# An antibody Fv against 8-oxo-dGTP diphosphatase

Target, 8-oxo-dGTP diphosphatase from Planctomycetota: MPATIAAVAIARTGPSGRPEWLVAQRLPAATFGGFWEWPGGKVEPGESGAQAAARELFEEVGVRVAALDLRPVGTPLHAGPIVLELFWTMAPRDAAPRAIGCAQVRWVQASELVGLTFPPANAPLTERIVALDRLITS

Starting Fv, numbered sequentially along each chain: VH: QVQLQESGPGLVAPSQSLSITCTVSGFSITFQALNWVRQPPGKGLEWLGMILTNEFKYYNSALKSRLSISKDNSKSQVFLKMNSLHTDDTARYYCARTINNSMAYWGQGTTLTVSS VL: DIVLTQSPASLSASVGETVTITCRASGNIGIWVAWYQQKQGKSPQLLVYYANRLADGVPSRFSGSGSGTQYSLKINSLQPDDFGSYYCQHTGGPIQTFGGGTKLEIK

All structures and binding effects here are computed and would need experiments to confirm them.

## The CDR-L1, CDR-H1 and CDR-L3 contacts

Is phenylalanine in place of light-chain Trp32 positive, negative or null for affinity?

Prediction: Positive, most likely, so this variant becomes the current lead. In CDR-L1, tryptophan lies against target Pro120, Ala123 and Pro124, while phenylalanine keeps Pro120 and Ala123. The smaller ring may fit this nonpolar patch more comfortably, though the contacts alone do not explain the gain.

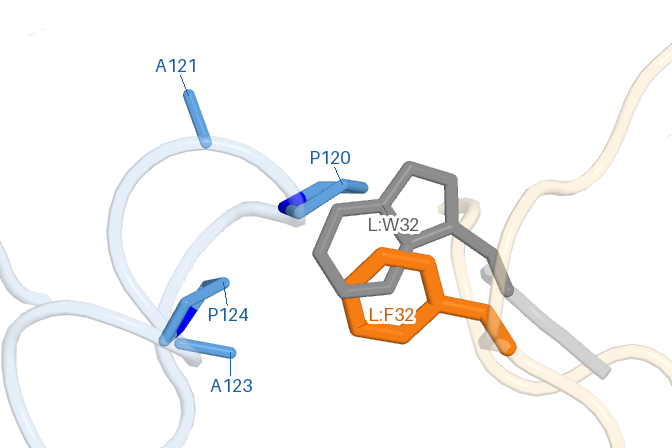
Phenylalanine in place of light-chain Trp32 near target Pro120, Ala123 and Pro124, with the old side chain gray, the new one orange and the target blue. Here and below, any dashes link polar atoms that lie close in one sampled model; the text goes by what most predictions agree on, which may be fewer bonds.

How does binding shift, if at all, with asparagine in place of heavy-chain Gln32?

Prediction: It shifts downward. Glutamine in CDR-H1 rests on target Gly115, which asparagine only grazes. Losing that close fit may outweigh new hydrogen bonds from heavy-chain Thr53 and Asn54 to target Gln25.

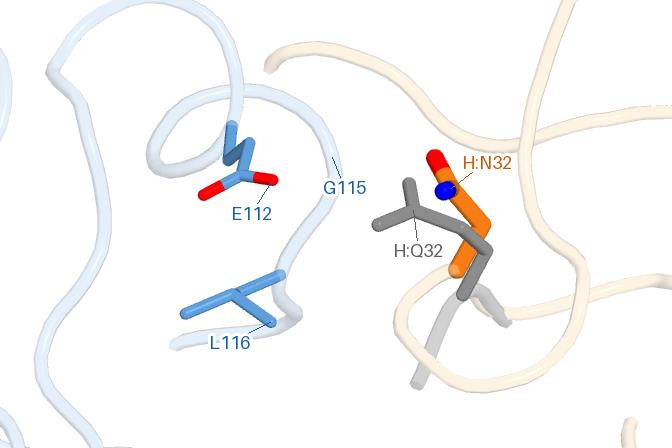
Asparagine in place of heavy-chain Gln32, with target Glu112, Gly115 and Leu116.

Does alanine in place of light-chain Pro94 make a worse binder than the current lead?

Prediction: No, it binds about the same, and proline stays. Either residue in CDR-L3 touches target Phe32 and Phe35, suggesting that a small nonpolar side chain is enough.

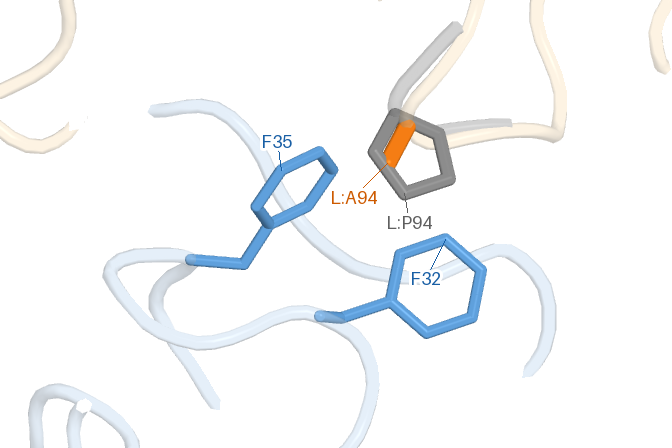
Alanine in place of light-chain Pro94, with target Phe32 and Phe35.

## The heavy-chain phenylalanines

Which binds more strongly, the current lead or a variant with aspartate in place of heavy-chain Phe31 and tyrosine in place of heavy-chain Phe56?

Prediction: The current lead, by a wide margin. Its Phe31 in CDR-H1 lies against target Trp36 and Arg106, and its Phe56 in CDR-H2 covers target Gln25, Pro28, Gly33 and Gly34. The variant has no reliably modelled binding position. A charge beside Trp36 or an added hydroxyl at position 56 could be costly, but their effects cannot be separated.

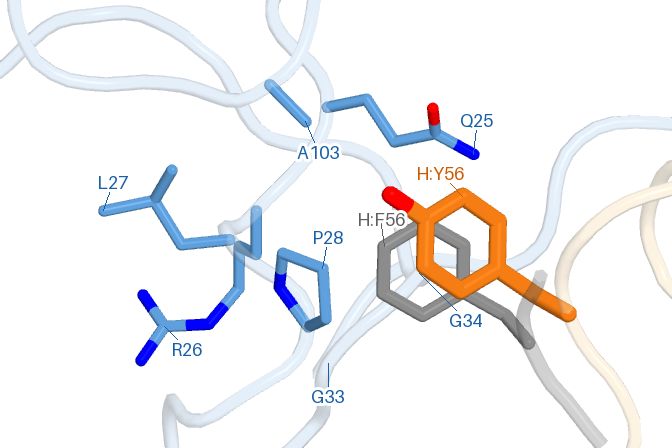
Tyrosine in place of heavy-chain Phe56, with target Gln25, Pro28, Gly33 and Gly34.

What does aspartate in place of heavy-chain Phe56, on its own, do to the bound state?

Prediction: It is severely destabilised, and again the antibody cannot be placed with confidence. The target's proline and glycines offer a surface suited to a flat, nonpolar ring. A short carboxylate would probably cover little of it and be costly to strip of water.

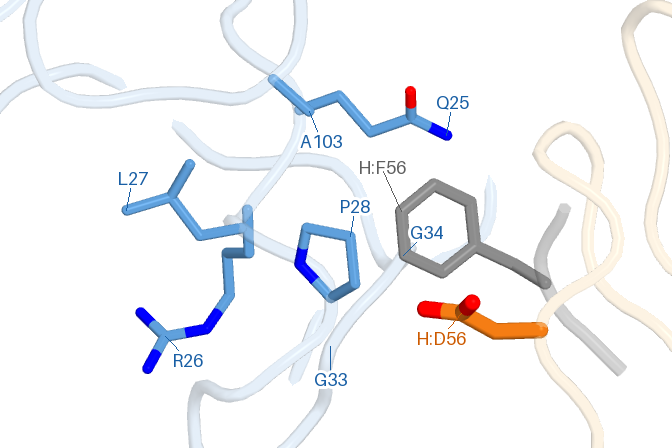
Aspartate in place of heavy-chain Phe56, with target Gln25, Pro28, Gly33 and Gly34.

## The CDR-H3 loop

Would you rate tyrosine in place of heavy-chain Asn100 as positive, negative or null for affinity?

Prediction: Positive, most likely, and tyrosine joins the current lead. Asparagine contributes a backbone hydrogen bond to target Val114. Tyrosine keeps it and lays its ring against target Val114, Thr126 and Glu127, plausibly filling unused helical surface. Hydrogen bonds also appear from heavy-chain Gln32 to the target Glu112 backbone, light-chain Tyr49 to target Glu127, and light-chain Tyr50 to the target Ala123 backbone.

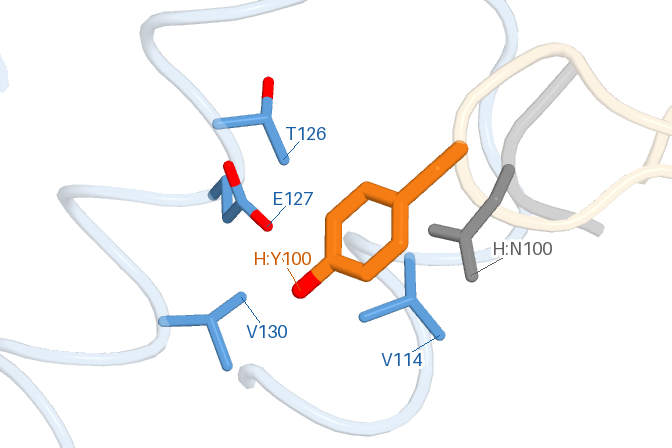
Tyrosine in place of heavy-chain Asn100, with target Val114, Thr126, Glu127 and Val130.

Can you tell how binding shifts with valine in place of heavy-chain Ile99?

Prediction: It shifts downward, so isoleucine stays. Both side chains meet target Val114, so the contacts leave the loss unexplained. Valine, one carbon smaller, may fill the space less well.

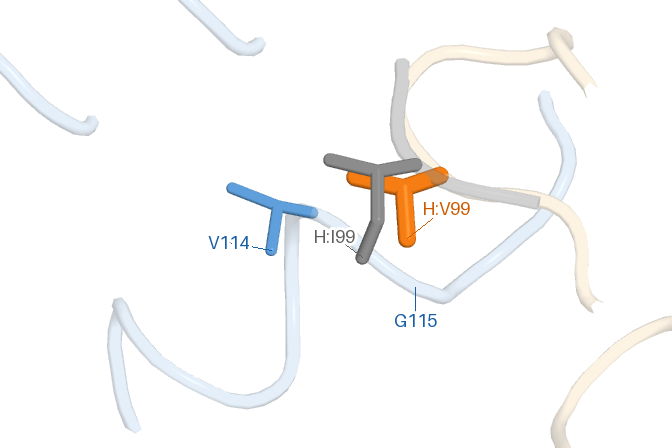
Valine in place of heavy-chain Ile99, with target Val114 and Gly115.

## Around target Phe35, Pro120 and Trp36

Is binding worse than in the current lead with isoleucine in place of heavy-chain Leu52 and tyrosine in place of light-chain Gly92?

Prediction: No, it is better, and both substitutions are carried forward. In CDR-H2, isoleucine meets target Gly34 and Phe35 just as leucine does. In CDR-L3, glycine merely brushes target Phe32 and Pro120, whereas tyrosine settles against Pro120. Heavy-chain Ala33 gains a backbone hydrogen bond to target Gly115, and it and heavy-chain Met50 now touch target Thr117. Aromatic rings pair well with proline, but neither substitution is tested alone, so neither can take the credit.

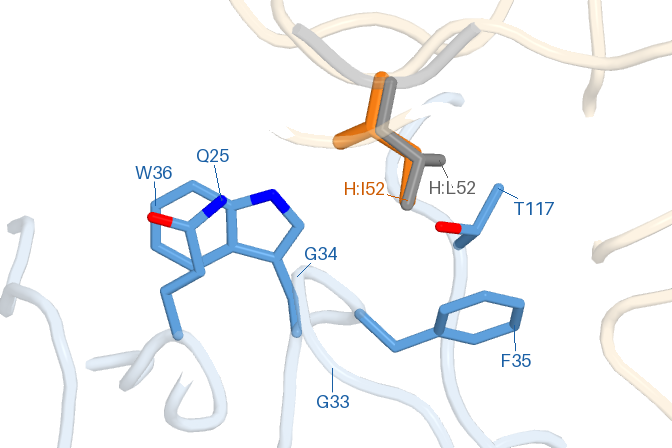
Isoleucine in place of heavy-chain Leu52, with target Gly34, Phe35 and Thr117.

How does a variant with leucine in place of heavy-chain Phe31 rank against the current lead?

Prediction: They look equivalent, and phenylalanine stays. Leucine preserves the contacts with target Trp36 and Arg106, and heavy-chain Phe56 picks up target Ala103. Nonpolar bulk appears to matter more at position 31 than aromaticity.

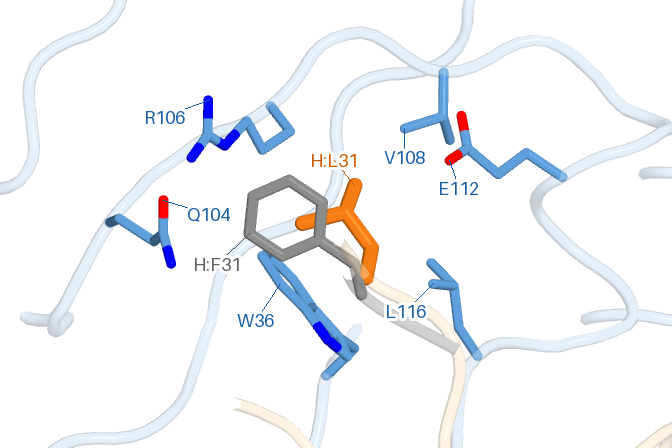
Leucine in place of heavy-chain Phe31, with target Trp36 and Arg106.

## CDR-H3 and its neighbouring loops

How do glutamate in place of heavy-chain Gln32 and glycine in place of heavy-chain Tyr100 affect the bound state?

Prediction: It is strongly destabilised. Glutamate still touches target Gly115 but loses the hydrogen bond to target Glu112 and brings a like charge near it. Glycine retains only the backbone bond to target Val114. The bonds from heavy-chain Ala33 to target Gly115 and light-chain Tyr49 to target Glu127 also vanish. Repulsion, the missing ring or both could be responsible.

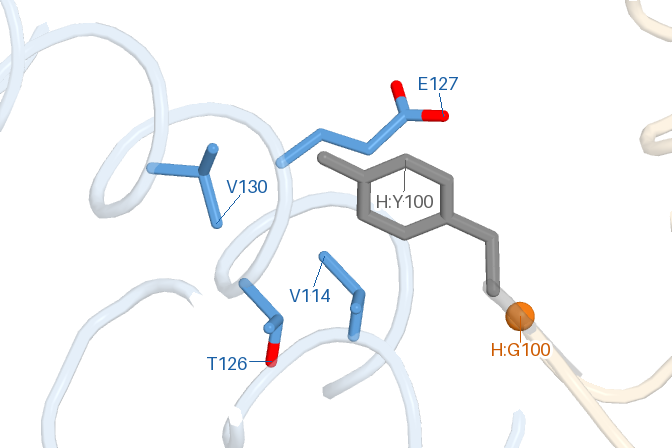
Glycine in place of heavy-chain Tyr100, with target Val114, Thr126 and Glu127.

For affinity, is tryptophan in place of light-chain Gln96 positive, negative or null?

Prediction: Null, most likely, so glutamine remains. Neither residue at this CDR-L3 position makes lasting contact with the target, which probably leaves the added bulk nothing to bind.

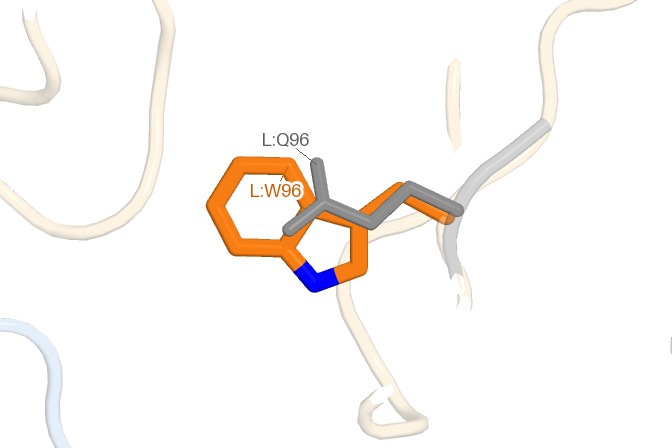
Tryptophan in place of light-chain Gln96, with no target residue near enough to draw.

Which way, if any, does binding move with aspartate in place of heavy-chain Tyr100?

Prediction: It moves sharply downward. Aspartate keeps the backbone bond and packing with target Val114 but no longer reaches target Thr126 or Glu127, and light-chain Tyr49 loses its bond to Glu127. The substitution both removes the ring and puts a negative charge near a glutamate, which likely compounds the loss.

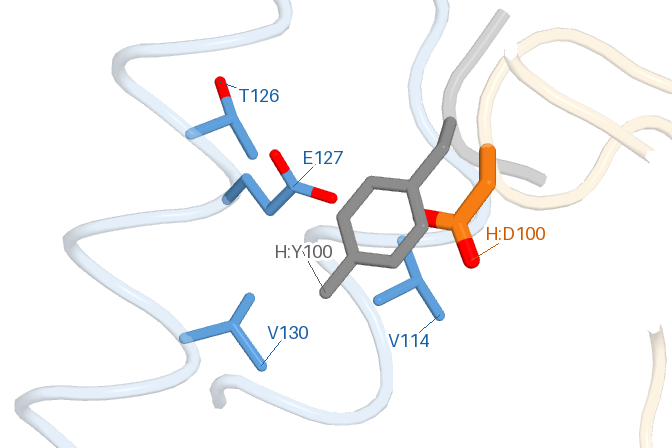
Aspartate in place of heavy-chain Tyr100, with target Val114, Thr126 and Glu127.

Do isoleucine in place of heavy-chain Gln32 and glycine in place of heavy-chain Thr98 make a worse binder than the current lead?

Prediction: No, it binds about the same, and neither is kept. Isoleucine trades the hydrogen bond to target Glu112 for packing against it, and still covers target Gly115. Glycine gives up threonine's contact with target Thr117. Heavy-chain Ala33 and Met50 also leave Thr117, while heavy-chain Asn101 gains contact with it, perhaps compensating.

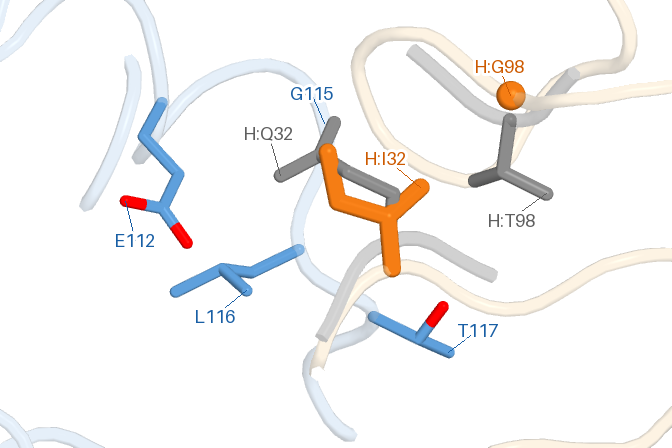
Isoleucine and glycine in place of heavy-chain Gln32 and Thr98, with target Glu112, Gly115 and Thr117.

Which binds more strongly, the current lead or a variant with only glycine in place of heavy-chain Thr98?

Prediction: Neither; they look equivalent, and threonine stays. Glycine just skims target Val114 and Gly115, and the same exchange of partners occurs at target Thr117. This suggests that the threonine side chain is dispensable, and that isoleucine at heavy-chain position 32 is roughly neutral too.

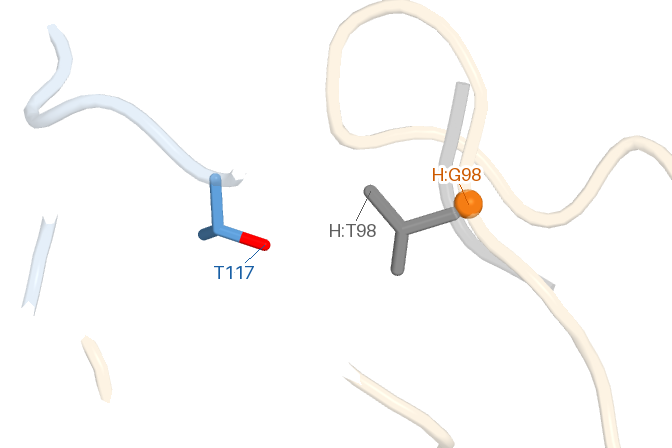
Glycine in place of heavy-chain Thr98, with target Thr117.

## The whole interface

The best design carries heavy-chain Ile52 and Tyr100 and light-chain Phe32 and Tyr92. It has a confidently modelled interface and is predicted to bind far better than the starting Fv.

Final sequence: VH: QVQLQESGPGLVAPSQSLSITCTVSGFSITFQALNWVRQPPGKGLEWLGMIITNEFKYYNSALKSRLSISKDNSKSQVFLKMNSLHTDDTARYYCARTIYNSMAYWGQGTTLTVSS VL: DIVLTQSPASLSASVGETVTITCRASGNIGIFVAWYQQKQGKSPQLLVYYANRLADGVPSRFSGSGSGTQYSLKINSLQPDDFGSYYCQHTYGPIQTFGGGTKLEIK

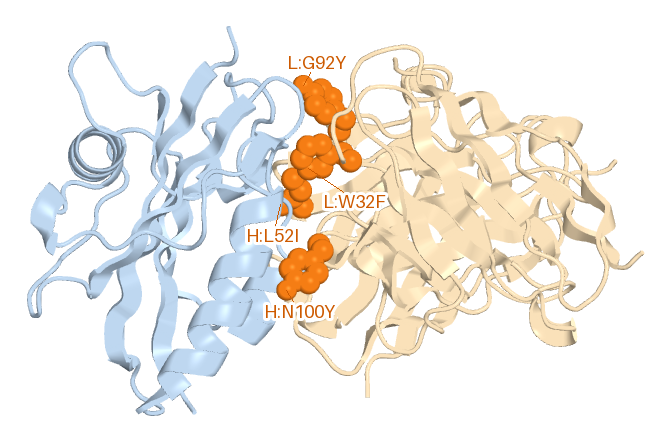
The final complex, with the target pale blue, the binder pale orange and side chains that differ from the start as orange spheres.

The predictions favor rings on three target patches: heavy-chain Phe56 over Pro28, Gly33 and Gly34; heavy-chain Tyr100 against Val114, Thr126 and Glu127; and light-chain Phe32, in preference to tryptophan, by Pro120. Light-chain Tyr92 and heavy-chain Ile52 are supported only as a pair.

In the heavy chain, they also favor nonpolar bulk at position 31, isoleucine over valine at 99, and a residue at 32 that stays against target Gly115. Heavy-chain 98 and light-chain 94 and 96 tolerate the changes tried. The final model also has backbone hydrogen bonds to target Val114 and Gly115 and a salt bridge from light-chain Arg53 to target Glu127, though their worth is not tested directly.

Above all, the predictions argue against replacing the heavy-chain rings at 56 and 100 with small acidic residues. Every variant that adds an acidic side chain is computed to bind far worse, although each also loses a ring.